Substitutions in a minibinder against an Aquificota nucleotidyltransferase domain

The target was a nucleotidyltransferase domain-containing protein from Aquificota, possibly a single domain of it.

Target sequence: MEIGLDEKTIELLRDFFKEYPKVEKVYLFGSRAKGYYTRGSDIDLLLVAPQMSFSEYLRLYSNLEELDLPYEIDLIKDKELTEEAVEIYSREP

Starting 84-residue minibinder: QSEFEEIRRELLAIAAALSKELAELLEENPNISKREMLELFANAVDSASEEEEREYRKLFVYLLLFFRARRRRRREEEEEEQQQ

The site centred on a helical stretch of the target, F54 to E66, which combines aromatic and aliphatic side chains with R59, and extended to acidic D42, E72 and D74. The binder faced it with helices 3 and 4. All structures and binding outcomes here were computed, and none was measured in an assay. Each variant was made from, and compared with, the best design so far, called the template. Substitutions are always in the binder.

Variant 1. K34→A + F60→M + R68→K. K34 had formed salt bridges with target E65, E72 and D74, F60 had rested against target F54, Y57, L58 and Y61, and R68 against target Y89. Predicted affinity was essentially unchanged. A34 lost the bridges, but M60 kept the hydrophobic contacts and reached target L81, while K68 paired with target D42, D44 and D74. Gains may have offset losses.

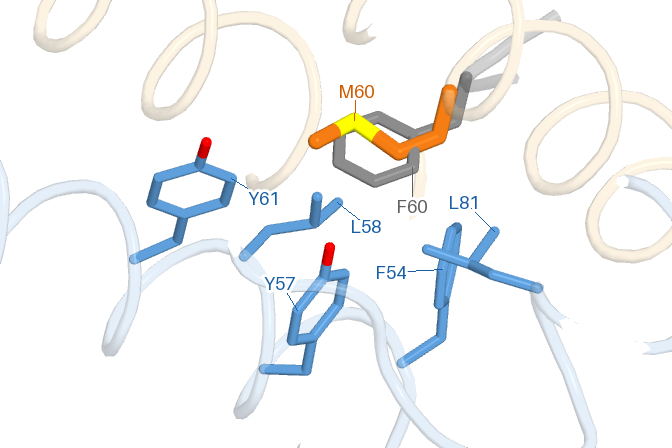
F60→M near target F54, Y57, L58, Y61 and L81, with the old side chain gray, the new one orange and target residues blue. In every panel, a dashed line is a polar contact in that particular model; the description keeps to bonds found in a majority of the models.

Variant 2. L38→Q + L64→W + R74→T. L38 had lain against target Y61 and S62, L64 had grazed target Y61, I76 and Y89, and R74 had lacked a consistent partner. This variant was expected to be a much weaker binder. It could not be placed reliably on the target, so contacts offered no explanation. Polarity at 38 or bulk at 64 might have contributed.

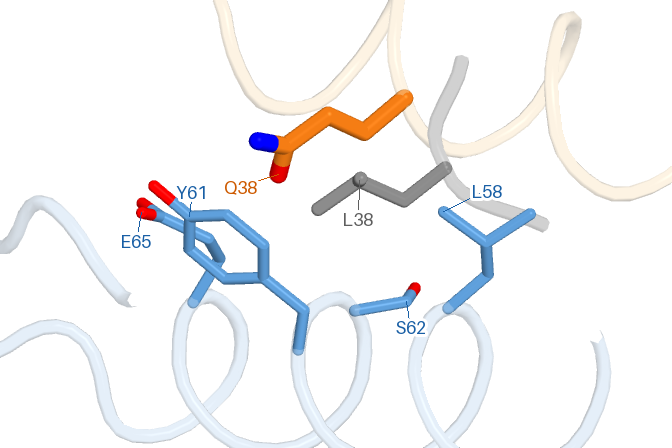
L38→Q with target L58, Y61, S62 and E65.

Variant 3. R35→Q + L38→Q. R35 had contacted target S62, E65 and E66, next to L38 on target Y61 and S62. The pair was predicted to impair binding. Q35 retained only target E66, now hydrogen-bonded, and Q38 only target Y61. Both had left target S62, suggesting a looser fit between the helices.

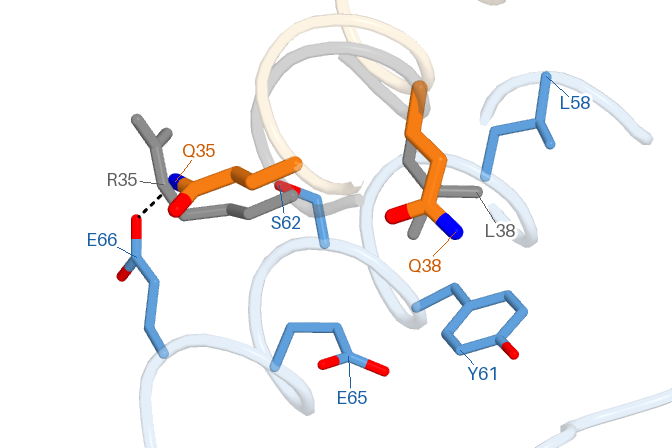
R35→Q and L38→Q with target Y61, S62, E65 and E66.

Variant 4. A42→R + F60→K. A42 had sat against target L58 and R59, and F60 on the hydrophobic patch around target L58. A large reduction in affinity was expected, and no dependable binding arrangement emerged. Either new charge could have been responsible, with arginine facing another arginine and lysine facing a nonpolar surface.

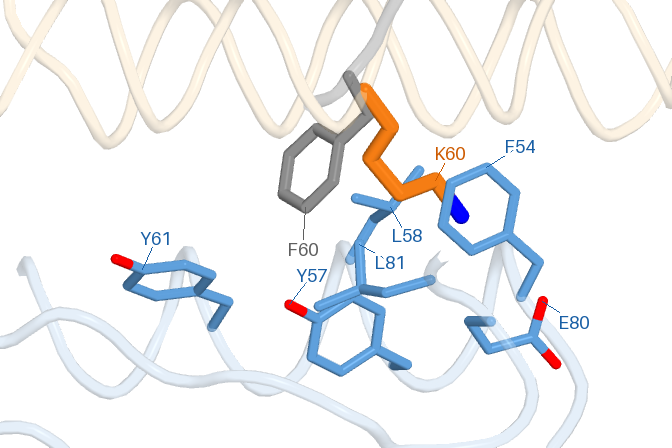
F60→K laid onto the template's pose, with target F54, Y57, L58 and Y61.

Variant 5. K34→A + L64→F. K34 had bridged to target E65, E72 and D74 and hydrogen-bonded to the target I73 backbone, whereas L64 had made only glancing contacts. The variant was an equivalent predicted binder. A34 touched just target E65, and F64 met target D74 and I76. Either the lysine's polar contacts were worth little or the added ring compensated.

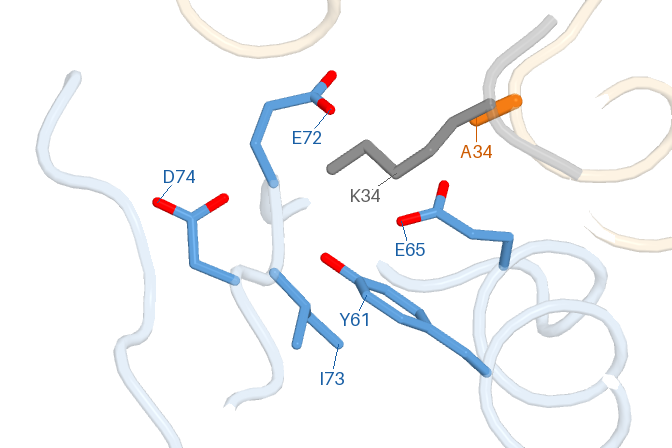
K34→A with target Y61, E65, E72, I73 and D74.

Variant 6. R35→M + Y56→K + L64→F. R35 had lain along target S62, E65 and E66, Y56 had brushed target F54, and L64 had been peripheral. No clear change in binding was predicted. M35 preserved the arginine's contacts, including the backbone hydrogen bond to target S62, so a long side chain may have mattered more than charge. K56 leaned on target F54, and F64 on target D74 and I76.

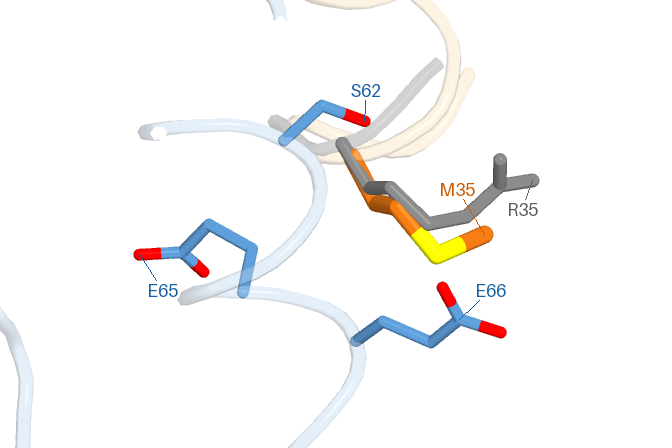
R35→M with target S62, E65 and E66.

Variant 7. L38→Y + F41→N + R71→K. L38 had contacted target Y61 and S62, F41 had covered target L58, and R71 had bridged to target D42, E72 and D74. Together these were predicted to impair binding severely. Y38 and N41 kept the same neighbours, but probably suited them less well, one being bulkier and the other polar. K71 bridged only to target D42. The individual effects could not be separated.

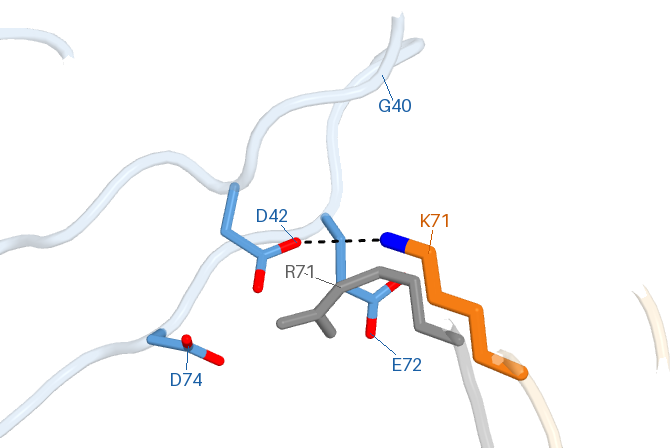
R71→K with target G40, D42, E72 and D74.

Variant 8. E39→R + N43→D. E39 had grazed target S62, and N43 had hydrogen-bonded to target R59. The substitutions were expected to enhance affinity, and this variant became the template. D43 formed a salt bridge with target R59, joining binder D46, while R39 remained marginal and binder F41 gained contact with target F54. Better charge pairing was the likely reason, although D43 was not tested alone.

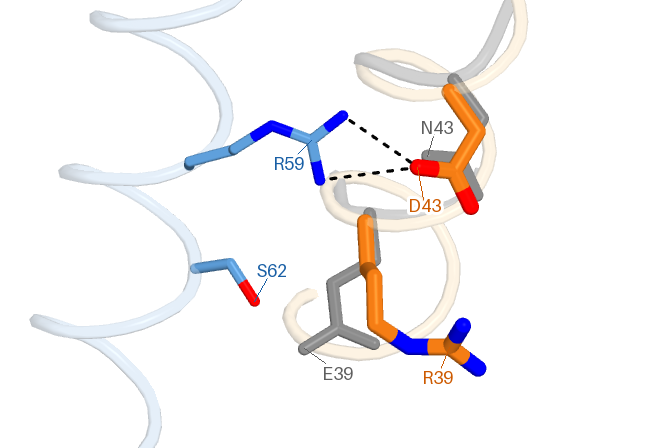
E39→R and N43→D with target R59 and S62.

Variant 9. F60→L + R71→K. In the new template, F60 had contacted target F54, Y57, L58 and Y61, and R71 had bridged to target D42 and touched target E72. Expected affinity stayed about level. L60 lost target Y61 but still covered the rest of the patch. K71 kept both partners and hydrogen-bonded to the target G40 backbone. Preserving hydrophobicity at 60 and charge at 71 apparently sufficed.

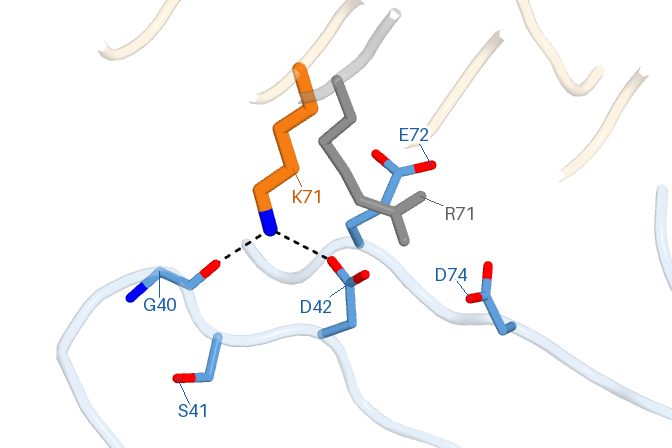
R71→K with target G40, D42, E72 and D74.

Variant 10. L38→H + R71→K. L38 had rested on target Y61 and S62, and R71 had paired with target D42. The result was a far poorer predicted binder. K71 kept that bridge, but H38 lost target S62, and nearby binder K34 and R35 lost their respective bonds to target E65 and S62. Since variant 9 had tolerated K71, the polar, rigid histidine was the likelier cause.

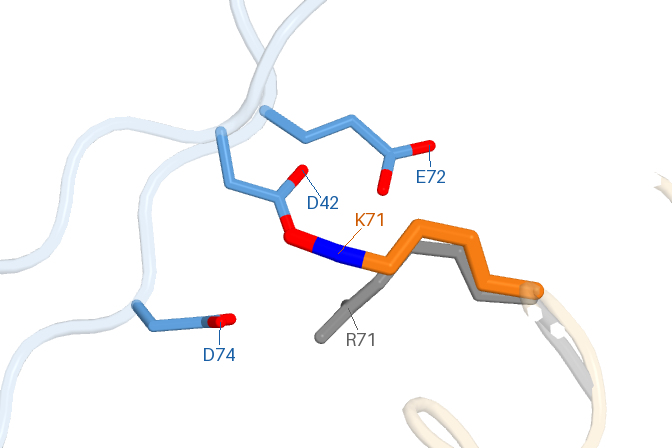
R71→K with target D42, E72 and D74, the old binder laid onto the new pose.

Variant 11. A42→R + E79→A. A42 had fitted against target L58 and R59, while E79 had only skimmed target R39. The changes were expected to reduce affinity. R42 hydrogen-bonded to target S62 but put its positive charge beside target R59, whose bridge to binder D43 disappeared. A79 had no lasting contact. Repulsion and crowding at 42 would fit both this result and variant 4.

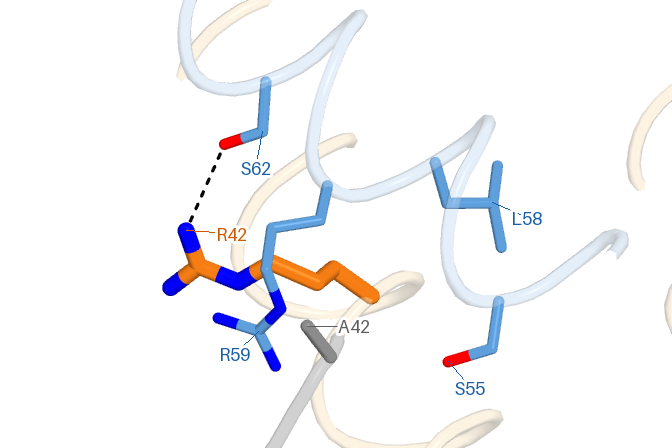
A42→R with target S55, L58, R59 and S62.

Variant 12. K34→A + F60→L + L64→R. K34 had engaged target Y61, E65 and I73, F60 had spanned the hydrophobic patch, and L64 had grazed target Y61 and I76. A weaker binder was expected. R64 bridged to target D74, but A34 and L60 both lost target Y61, and binder F41 left target F54 and L58. A34 and L60 had been tolerated in separate variants, so their losses may have accumulated, or R64 may have disturbed the fit.

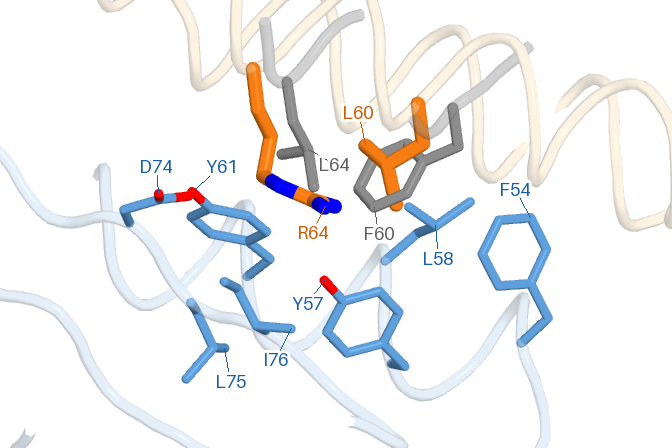
F60→L and L64→R with target F54, Y57, L58, Y61 and D74.

Variant 13. F41→M + R57→K + R68→A. F41 had contacted target F54 and L58, R57 had touched target F54 and bridged to target D78, and R68 had bridged to target D44 and D74. This combination was predicted to improve binding and was adopted as the template. M41 kept target L58, K57 kept target F54, A68 lay free, and binder K34 gained a hydrogen bond to target Y61. With salt bridges lost, the contacts did not readily explain the gain. Smaller or more flexible side chains perhaps eased the fit.

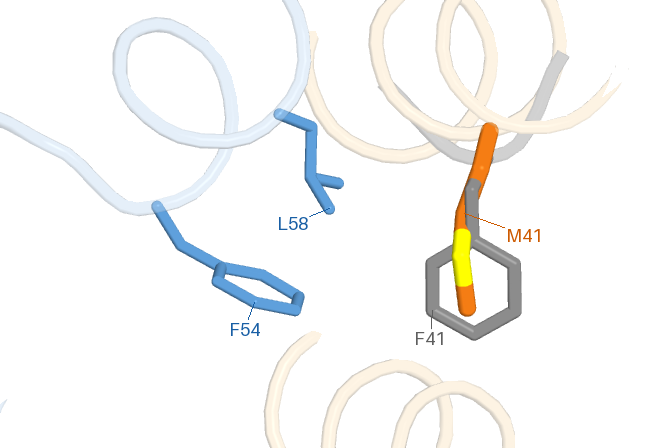
F41→M with target F54 and L58.

Variant 14. F60→Y + A68→R. F60 had occupied the hydrophobic patch, and A68 had had no regular partner. The variant was a poorer predicted binder. Y60 retained the ring contacts and hydrogen-bonded to target Y57 and the target L75 backbone, while R68 again bridged to target D44 and D74. These bonds may not have repaid the cost of removing water from the polar groups.

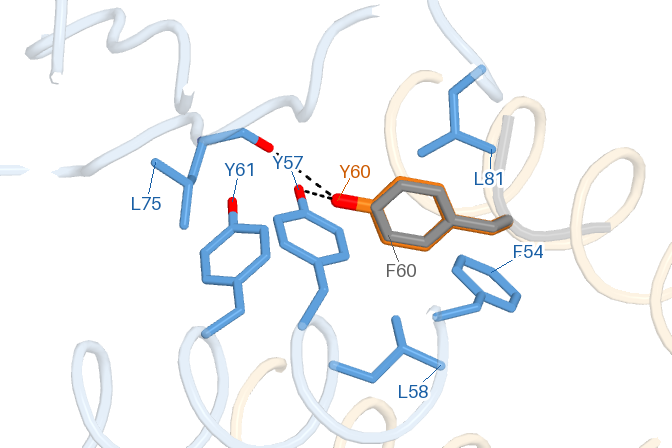
F60→Y with target F54, Y57, L58, Y61 and L75, the old binder laid onto the new pose.

Variant 15. S49→N + L64→M. S49, in a loop, had not engaged the target, and L64 had brushed target Y61. Neither enhanced nor reduced affinity was expected. N49 also stayed clear, and M64 settled against target Y61, which lost its hydrogen bond to binder K34. The exchange was presumably about even.

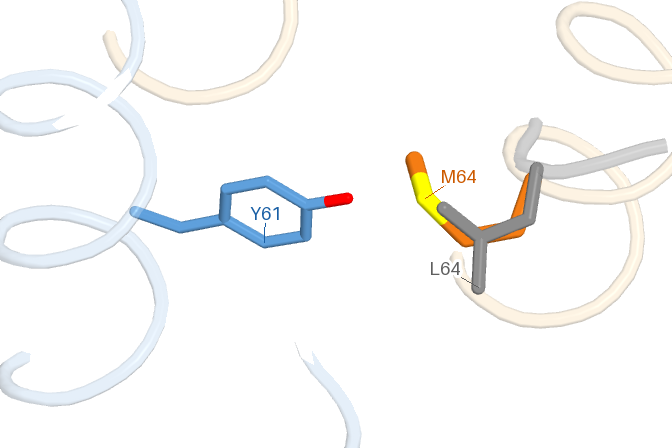
L64→M with target Y61.

Variant 16. A68→R + R73→H. Neither original residue had held a persistent contact with the target. Binding was predicted to be impaired. R68 bridged to target D44 and D74, and H73 remained unengaged. The contacts did not account for the decline, though the bridges again brought no evident benefit.

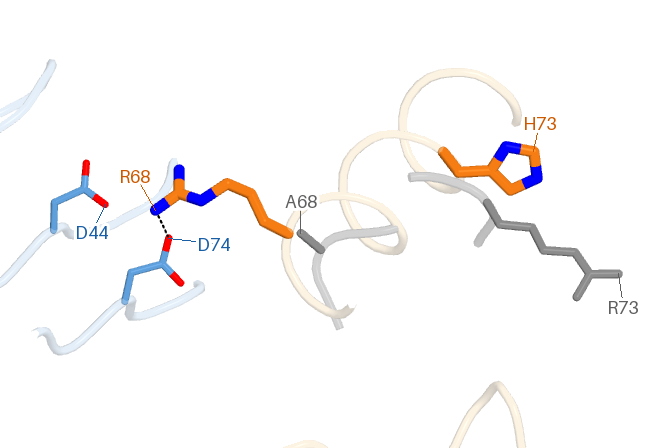
A68→R and R73→H with target D44 and D74.

Variant 17. L64→M + A68→R. L64 had lightly touched target Y61, and A68 had been free. The variant was expected to bind about as well as the template. M64 contacted target Y61, R68 bridged to target D74, and binder R75 to target D42. Relative to variant 15, whose loop substitution lay off the interface, arginine at 68 appeared to add nothing, though it was not invariably harmful.

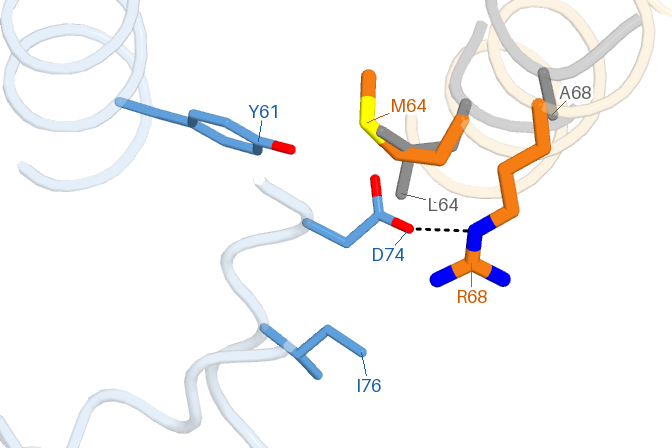
L64→M and A68→R with target Y61, D74 and I76.

The best design was variant 13, which carried E39→R + F41→M + N43→D + R57→K + R68→A. It was expected to be a much stronger binder than the starting design, and its interface was modelled with confidence.

Final sequence: QSEFEEIRRELLAIAAALSKELAELLEENPNISKREMLRLMADAVDSASEEEEREYKKLFVYLLLFFAARRRRRREEEEEEQQQ

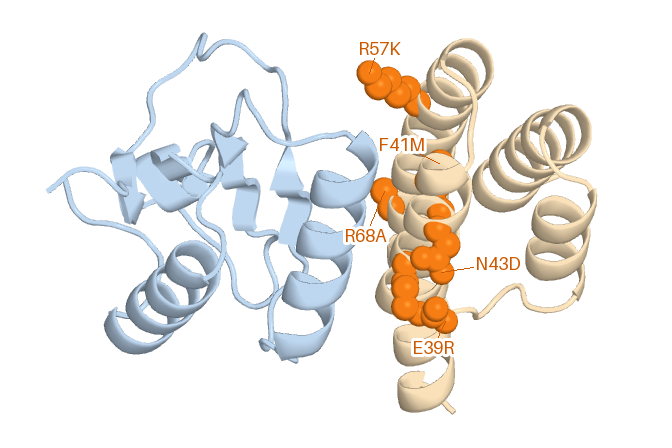
The final complex, with the target pale blue, the binder pale orange and side chains that differ from the start as orange spheres.

The predictions favored nonpolar cover for target F54, Y57, L58 and Y61, supplied by binder L38, M41, A42, V45 and F60. Leucine was preferred at 38, where every variant with glutamine, tyrosine or histidine fared worse, although each carried other substitutions. Position 60 accepted phenylalanine, methionine or, in one of its two variants, leucine; lysine and tyrosine appeared only in poorer predicted binders.

Around target R59, the predictions favored acidic binder D43 and D46, with a small residue at 42 and no arginine there. Toward the target's acidic residues, they supported a long side chain at binder 35 and a positive one at 71, while K34 was sometimes dispensable. Extra salt bridges from binder 64 or 68 brought no predicted gain, and the models gave no reason to pursue them at the expense of the hydrophobic fit.